Designing a nanobody against YceD

The target is the large ribosomal RNA subunit accumulation protein YceD from Thioalkalivibrio, or possibly one domain of it.

Target sequence: MSRIPVSLDPWQPRARHLEFEGDLRAEELPRLRADALPGHPLRVHAQFQLERGALDEIRLSGTITGELWQTCQRCLQPMAWEFRLEPDAVLLPPEGTPAGMSEGDDFVALEADGLLRPAAWVEEEILLAWPLVPRHADCEPAAGAEFEEGEGAENPFAVLEQLKKGGPDRGGS

Starting nanobody, numbered sequentially along the chain: QVQLVESGGALVQPGGSLRLSCAASGFTLSDYVTRWYRQAPGKEREWVAGMSSSGLIKSYEDSVKGRFTISRDDARNTVYLQMNSLKPEDTAVYYCNVVDGPQYWGQGTQVTVSS

Co-folded model of the target and the binder:
Amino acid sequence: MSRIPVSLDPWQPRARHLEFEGDLRAEELPRLRADALPGHPLRVHAQFQLERGALDEIRLSGTITGELWQTCQRCLQPMAWEFRLEPDAVLLPPEGTPAGMSEGDDFVALEADGLLRPAAWVEEEILLAWPLVPRHADCEPAAGAEFEEGEGAENPFAVLEQLKKGGPDRGGS
Amino acid sequence: QVQLVESGGALVQPGGSLRLSCAASGFTLSDYVTRWYRQAPGKEREWVAGMSSSGLIKSYEDSVKGRFTISRDDARNTVYLQMNSLKPEDTAVYYCNVVDGPQYWGQGTQVTVSS
């Protein structure tokens, strides 16, 4: 069991099976840290393996667990999101798509340098799995708060503008 | 103005294909995770596909793997969902979604696959 590296070349010829496990620090997860409620724990643990198949394809799979905090959309109080993700995907080499192995799979493409960056990959997997409607199982609606379950956004412009600024609404549109 | 607008929904026969578009204006789509969701009548909204901000990670709900492809054209600031081999159970309103903490949605586009 090896510690999680900053980067690795998945096609190095030395092994057909590579396995890594460890905690990722918030400094390695800048987008999650920006999106999570400040002042609350951000904990991420990842275990993953790279396995080379008979057609020289590489499969990336593992378990990503942890906790981050969000604002409950019903009561507007902090809530923990405890997550367990089990990604399972085929790595795409920089210069192409594996022939005959794309059907029914998820994919992770590498950057042009051909390296996997595990912290960035883990962060993107968590962001992809972000809850549809973050709320406590049992809570009371905050005064004046509306929970818009199943409705489309009425004014996406104002909220999206606030998010591009990287913080909660501070009186800007 | 910041805006997400879906288009491309239509009535199609089983086995057919459609490409949905979600055009973004007022922000750079590649700065965010983008997702497609769908909601059939009487059902909860369900995740269909997602793409990381880098475009390097693409993931799909099991029932659409191999049939649907998410992609993005950065020059047009637009994310796509290419839907092939459509089935009646794919009938739903399809929504694009942008994630950066709070979530943002388009208005939806209706896809109907006649049986």

All structures and binding effects described here come from computation, and none has been measured.

Trial 1 changes the binder's tyrosine 32 to serine and serine 52 to alanine. Tyr32, in CDR1, only grazes the target's Arg31, while Ser52, in CDR2, rests against target Glu124. Predicted binding is essentially unchanged. The binder shifts, but the new residues make the same contacts, which suggests that neither the ring at 32 nor the hydroxyl at 52 contributes much. The starting design remains the baseline.

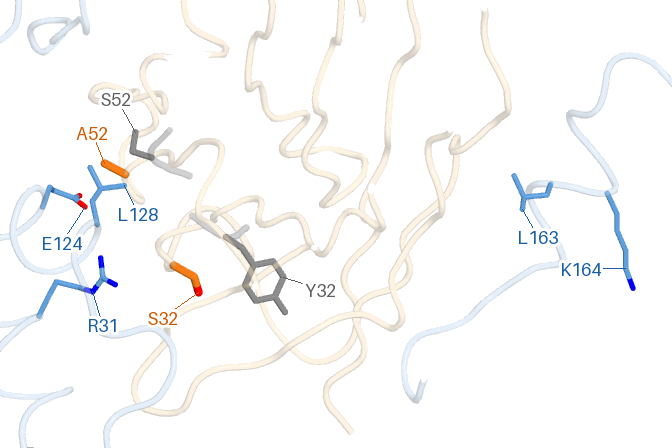
Tyrosine 32 to serine and serine 52 to alanine near target Arg31 and Glu124, with old side chains gray, new ones orange and target residues blue. Each close-up shows one of several predicted models, with close polar atoms joined by dashes; the discussion ignores those that don't recur across predictions.

Trial 2 changes valine 33 to arginine and leucine 56 to glutamate. Val33, in CDR1, packs against the target's helical Leu127 and Leu128. Leu56, in CDR2, lies along target Ala109, Leu110 and Glu111, sharing a backbone hydrogen bond with Ala109. The pair is predicted to be severely damaging, and no reliable complex emerges. Either edit could be responsible: arginine brings bulk and charge to a hydrophobic patch, and glutamate may repel Glu111.

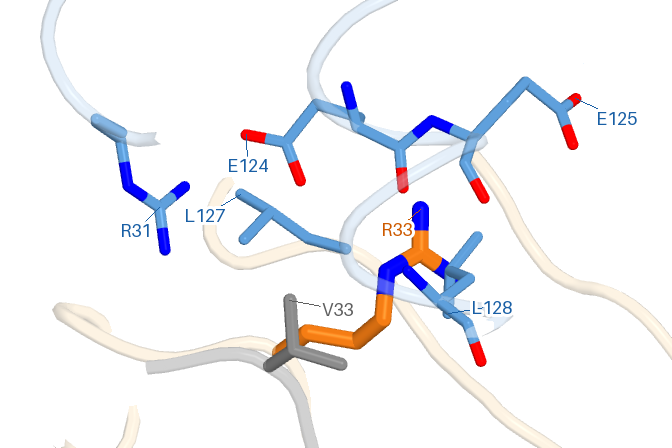
Valine 33 to arginine, overlaid on the baseline pose near target Leu127 and Leu128.

Trial 3 changes serine 52 to proline and tyrosine 104 to asparagine. Ser52 touches target Glu124, whereas Tyr104, in CDR3, has no consistent contact with the target. Predicted binding is greatly reduced, and the binder cannot be placed with confidence. Proline may distort the CDR2 backbone, or losing the tyrosine may unsettle CDR3.

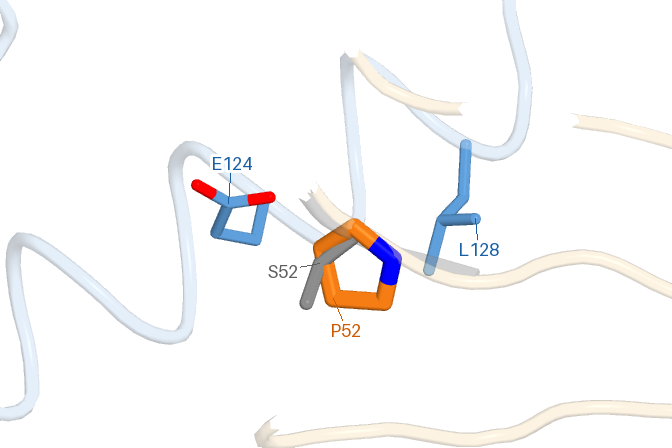
Serine 52 to proline, overlaid on the baseline pose near target Glu124 and Leu128.

Trial 4 changes serine 53 to lysine in CDR2, where the serine hydrogen-bonds to the target's Arg31. The modelled interaction gets weaker. Lys53 merely leans on Arg31, and as the binder moves, its Val99 loses contact with target Trp130. Trading a hydrogen bond for two neighboring positive charges is a likely cause.

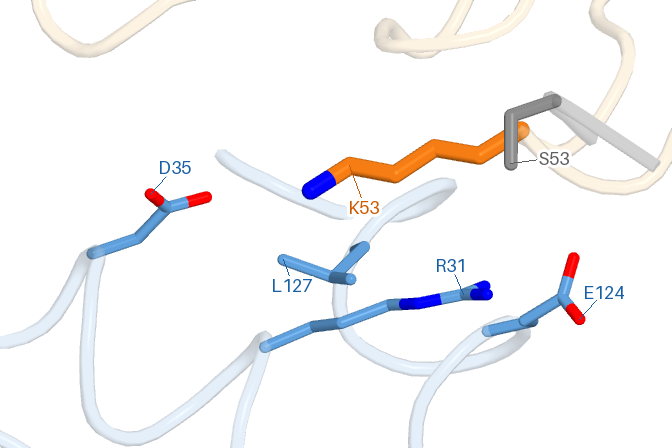
Serine 53 to lysine, with target Arg31, Asp35 and Glu124.

Trial 5 changes serine 52 to histidine and lysine 58 to threonine. Ser52 touches only target Glu124, and Lys58, also in CDR2, pairs its backbone with that of target Phe107. Together the edits are predicted to improve binding, and both enter the baseline.

His52 packs against Trp121, Glu124, Glu125 and Leu128 of the target helix and hydrogen-bonds to Glu125, while Thr58 keeps the backbone pairing. In the shifted pose, binder Val33 gains contact with Glu124 and binder Arg35 with Leu128. The binder's Ser53 loses its bond to Arg31, and its Ile57 leaves Trp121 and Leu128. A ring that can also donate hydrogen bonds plausibly suits this partly hydrophobic, partly acidic surface, although the two edits are not separated here.

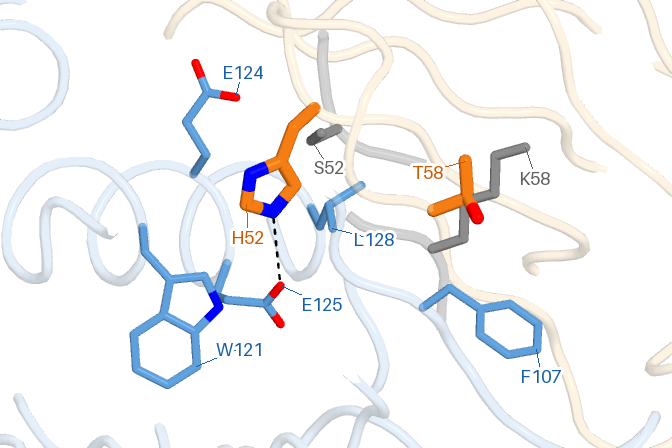
Serine 52 to histidine and lysine 58 to threonine, with target Phe107, Trp121, Glu124, Glu125 and Leu128.

Trial 6 changes aspartate 31 to glycine and leucine 56 to glycine. The backbone of the binder's Asp31, in CDR1, hydrogen-bonds to the target's Arg31, and Leu56 covers target Ala109 and Glu111. Predicted binding falls sharply. Gly31 hardly reaches Arg31, and Gly56 retains only the backbone bond to Ala109. Binder Ser53 regains its bond to Arg31, but Val33 leaves target Glu124. Lost packing and two more flexible loops could both contribute.

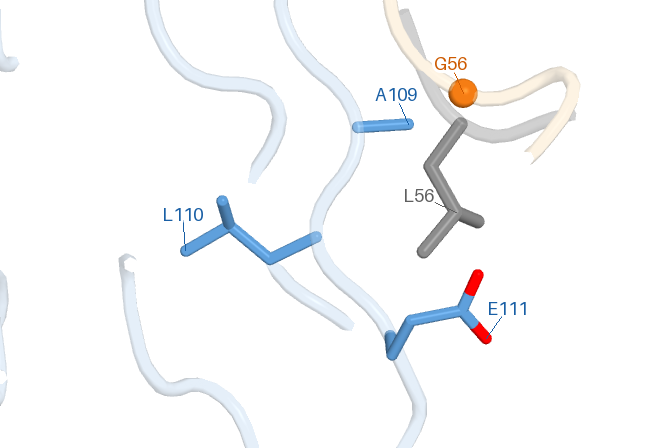
Leucine 56 to glycine, with target Ala109, Leu110 and Glu111.

Trial 7 changes threonine 58 to phenylalanine and valine 99 to isoleucine. Thr58 makes the backbone bond to target Phe107, and Val99, in CDR3, sits against target Trp130. The modelled interaction becomes much weaker. Both contacts survive, although the binder shifts and its Val33 parts from target Glu124. The added bulk finds no new partner, but the contacts do not explain so large a loss.

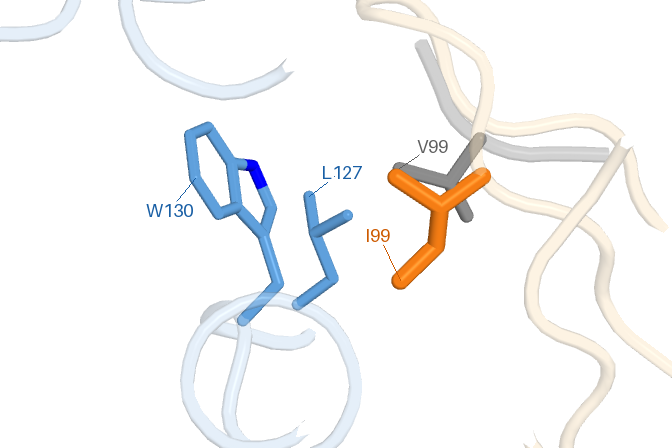
Valine 99 to isoleucine, with target Leu127 and Trp130.

Trial 8 changes isoleucine 57 to threonine and aspartate 100 to leucine. Ile57, in CDR2, packs against target Val108, and Asp100, in CDR3, lies close to the target's like-charged Asp35. This combination is predicted to be advantageous, and both edits are carried forward.

Thr57 still meets Val108 and adds a hydrogen bond to the backbone of target Ala109, while Leu100 only brushes Asp35. The pose adjusts, giving up backbone bonds from binder Leu56, Gly66 and Gly101 to target Ala109, Glu103 and Trp130, respectively. The gain may come from threonine's hydroxyl, from relief of charge repulsion, or from both.

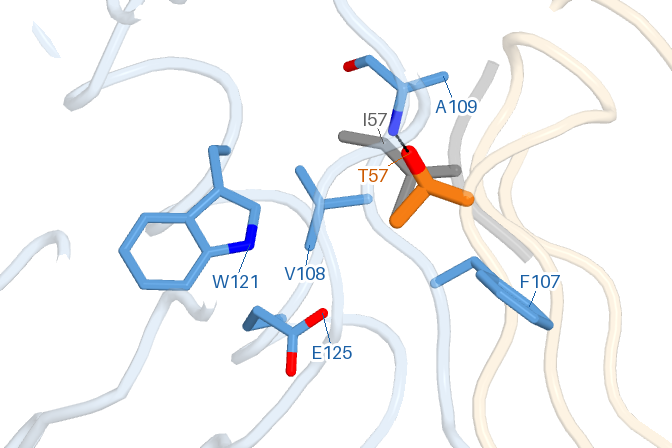
Isoleucine 57 to threonine, with target Phe107, Val108 and Ala109.

Trial 9 changes arginine 35 to leucine and valine 99 to leucine. The binder's Arg35 packs against target Leu128 and Trp130 and hydrogen-bonds to their backbones, and Val99 also touches Trp130. The edits are predicted to impair binding severely, leaving no dependable pose. Leucine cannot replace arginine's hydrogen bonds where the target helix ends, which is a plausible cause, though the larger residue at 99 may also fit poorly.

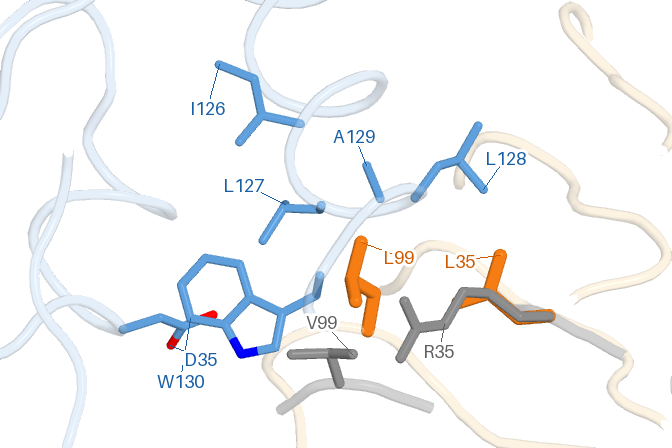
Arginine 35 to leucine and valine 99 to leucine, overlaid on the baseline pose near target Leu128 and Trp130.

Trial 10 changes histidine 52 to serine and threonine 57 to arginine. His52 lies across the target helix, here bonding to both Glu124 and Glu125, and Thr57 engages target Val108 and Ala109. Predicted binding is much reduced.

Ser52 reaches only Glu124. Arg57 gives up the Ala109 bond but forms salt bridges with target Asp106 and Glu125 and touches Val108 and Leu128. New hydrogen bonds appear elsewhere in CDR2, yet binder Val33, Arg35 and Arg45 lose packing against target Glu124, Leu128 and Leu132, respectively. The salt bridges apparently cannot compensate for the missing ring and the displaced pose.

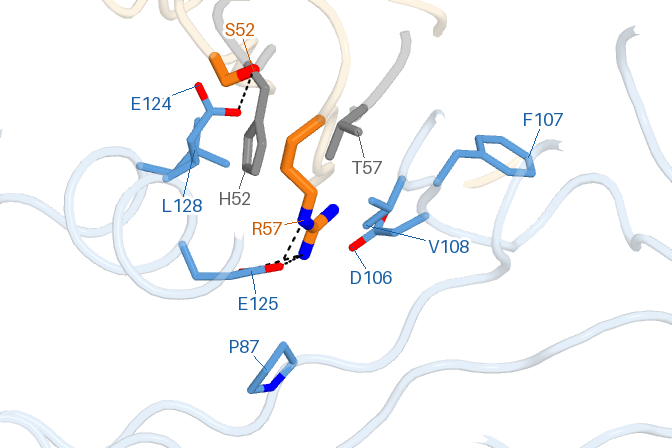
Histidine 52 to serine and threonine 57 to arginine, with target Asp106, Glu124 and Glu125.

Trial 11 changes leucine 56 to arginine. In the current baseline, this leucine packs only against target Ala109. The modelled interaction gets stronger, and Arg56 joins the baseline.

The arginine keeps the Ala109 contact and extends to target Leu92. As the binder resettles, its Thr58 bonds to the backbone of target Asp105 and its framework Tyr60 packs against Gly104 and Asp105, while its Ser59 and Lys65 lose packing on that same loop. Arg56 forms no salt bridge, so its reach and the adjusted pose are likelier explanations than charge pairing.

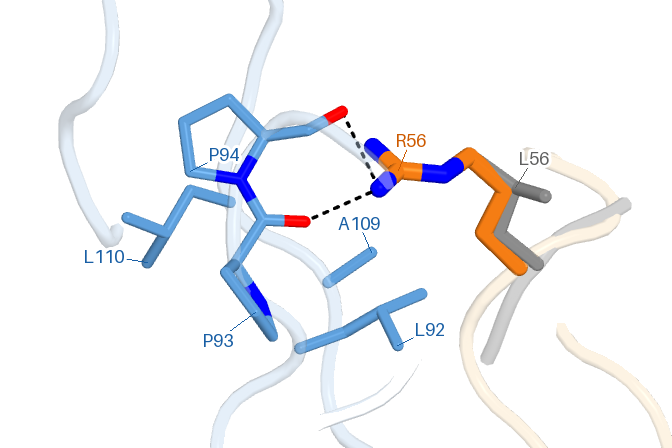
Leucine 56 to arginine, with target Leu92, Pro93, Pro94 and Ala109.

Trial 12 changes glycine 50 to arginine at the start of CDR2, where the glycine sits just within reach of target Leu128. The edit is predicted to be highly damaging, and no convincing complex forms. There is probably too little room for a long, charged side chain against this leucine.

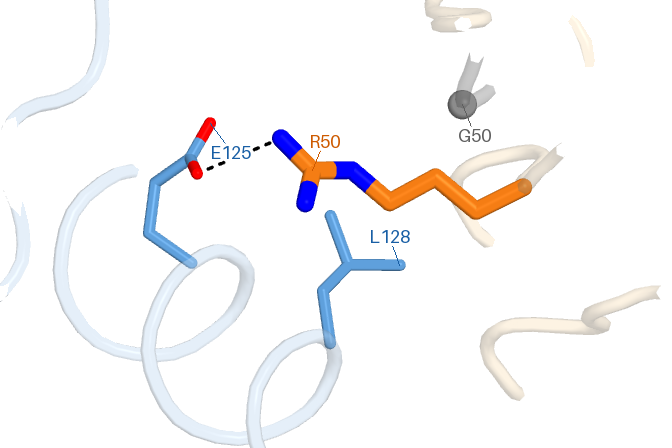
Glycine 50 to arginine, with target Glu125 and Leu128.

Trial 13 changes threonine 57 to tyrosine. Thr57 touches target Val108 and bonds to the Ala109 backbone. Predicted binding drops steeply, and the binder's placement becomes uncertain. The ring is probably too large for the space between the target's loop and helix, and its distant hydroxyl is unlikely to reproduce threonine's bond.

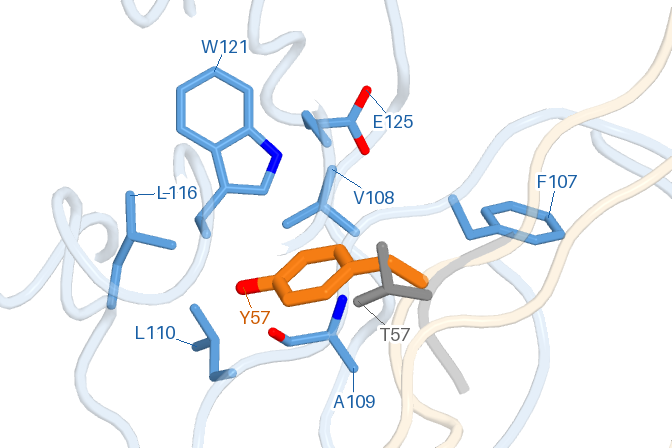
Threonine 57 to tyrosine, overlaid on the baseline pose near target Val108, Ala109 and Trp121.

Trial 14 changes arginine 56 to tryptophan and glycine 101 to asparagine. Arg56 spans target Leu92 and Ala109, and Gly101, in CDR3, skims target Asp35. The modelled interaction is far weaker. Trp56 keeps only Ala109, and Asn101 makes glancing contact with target Ala34 and Asp35. Binder Ser59 and Val99 gain contacts with target Asp106 and Leu127, but framework Gly66 loses its backbone bond to target Gly104. The rigid ring may be a poor substitute for a flexible chain, or CDR3 may need its glycine.

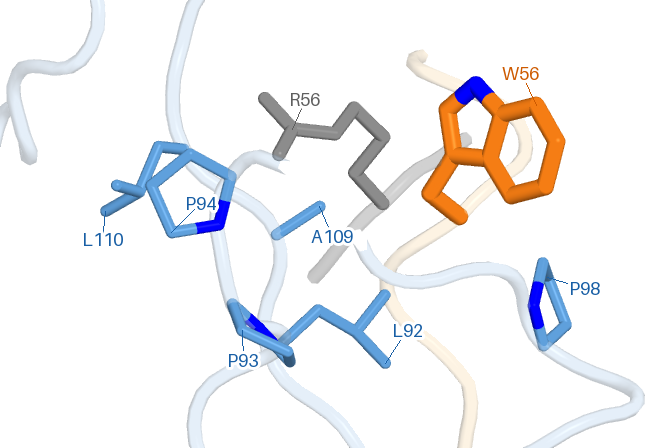
Arginine 56 to tryptophan, with target Leu92 and Ala109.

Trial 15 changes arginine 56 to threonine and leucine 100 to aspartate. Arg56 packs against target Leu92 and Ala109, while Leu100 now has no lasting target contact. Predicted binding is reduced. Thr56 scarcely reaches the target, and the contacts that binder Thr58 and Tyr60 gained in trial 11 disappear, while Ser59 and Lys65 recover theirs. Asp100 forms a salt bridge with target Arg31 but again lies near target Asp35. Shorter reach and renewed repulsion may both matter.

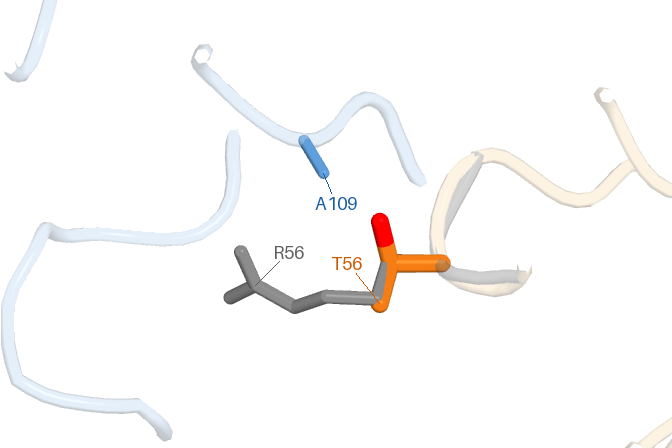
Arginine 56 to threonine beside target Ala109, with the baseline binder overlaid on the new pose.

Trial 16 changes aspartate 31 to tryptophan and threonine 57 to leucine. The binder's Asp31 now only grazes the target's Arg31, and Thr57 holds target Val108 and Ala109. The pair is predicted to impair binding greatly, with no trustworthy pose. Leucine lacks threonine's hydroxyl and branches farther from the backbone than either threonine or the original isoleucine, so it may fit badly. The bulky tryptophan could also be responsible.

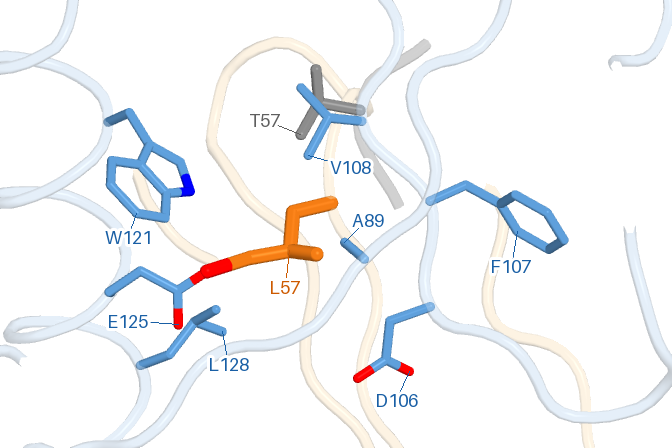
Threonine 57 to leucine, with target Val108, Trp121 and Leu128.

The best design overall is the baseline from trial 11, whose predicted binding is greatly improved over the start and whose interface is modelled with confidence. It carries serine 52 to histidine, leucine 56 to arginine, isoleucine 57 to threonine, lysine 58 to threonine and aspartate 100 to leucine.

Final sequence: QVQLVESGGALVQPGGSLRLSCAASGFTLSDYVTRWYRQAPGKEREWVAGMHSSGRTTSYEDSVKGRFTISRDDARNTVYLQMNSLKPEDTAVYYCNVVLGPQYWGQGTQVTVSS

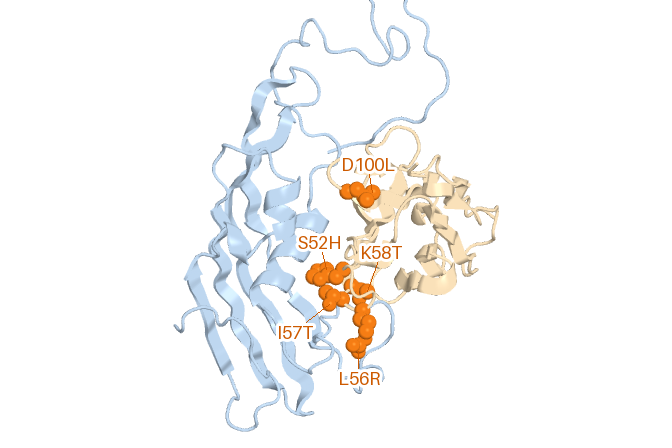
The final complex, with the target pale blue, the binder pale orange and side chains that differ from the start shown as orange spheres.

The predictions favor a binder that grips both the target's helix around Trp121 to Leu128 and its loop from Gly104 to Ala109. Against the helix, they favor a small hydrophobic residue at binder position 33, histidine at 52, serine at 53 to hydrogen-bond with Glu124, and glycine at 50. Just beyond it, binder Arg35 bonds to exposed target backbone, Val99 meets Trp130, and Tyr37, Arg45, Gln103 and Trp105 gather around target Leu132.

Along the loop, the predictions favor a long, flexible side chain at binder position 56 to reach Leu92, and compact threonines at 57 and 58 to bond with target backbone, supported by Tyr60, Lys65 and Gly66. An uncharged residue appears preferable at 100, near target Asp35. The clearest things to avoid, each tested alone, are arginine at 50, lysine at 53 and tyrosine at 57. Paired edits also caution against enlarging 33 or 99, removing Arg35 or His52, and shortening 56.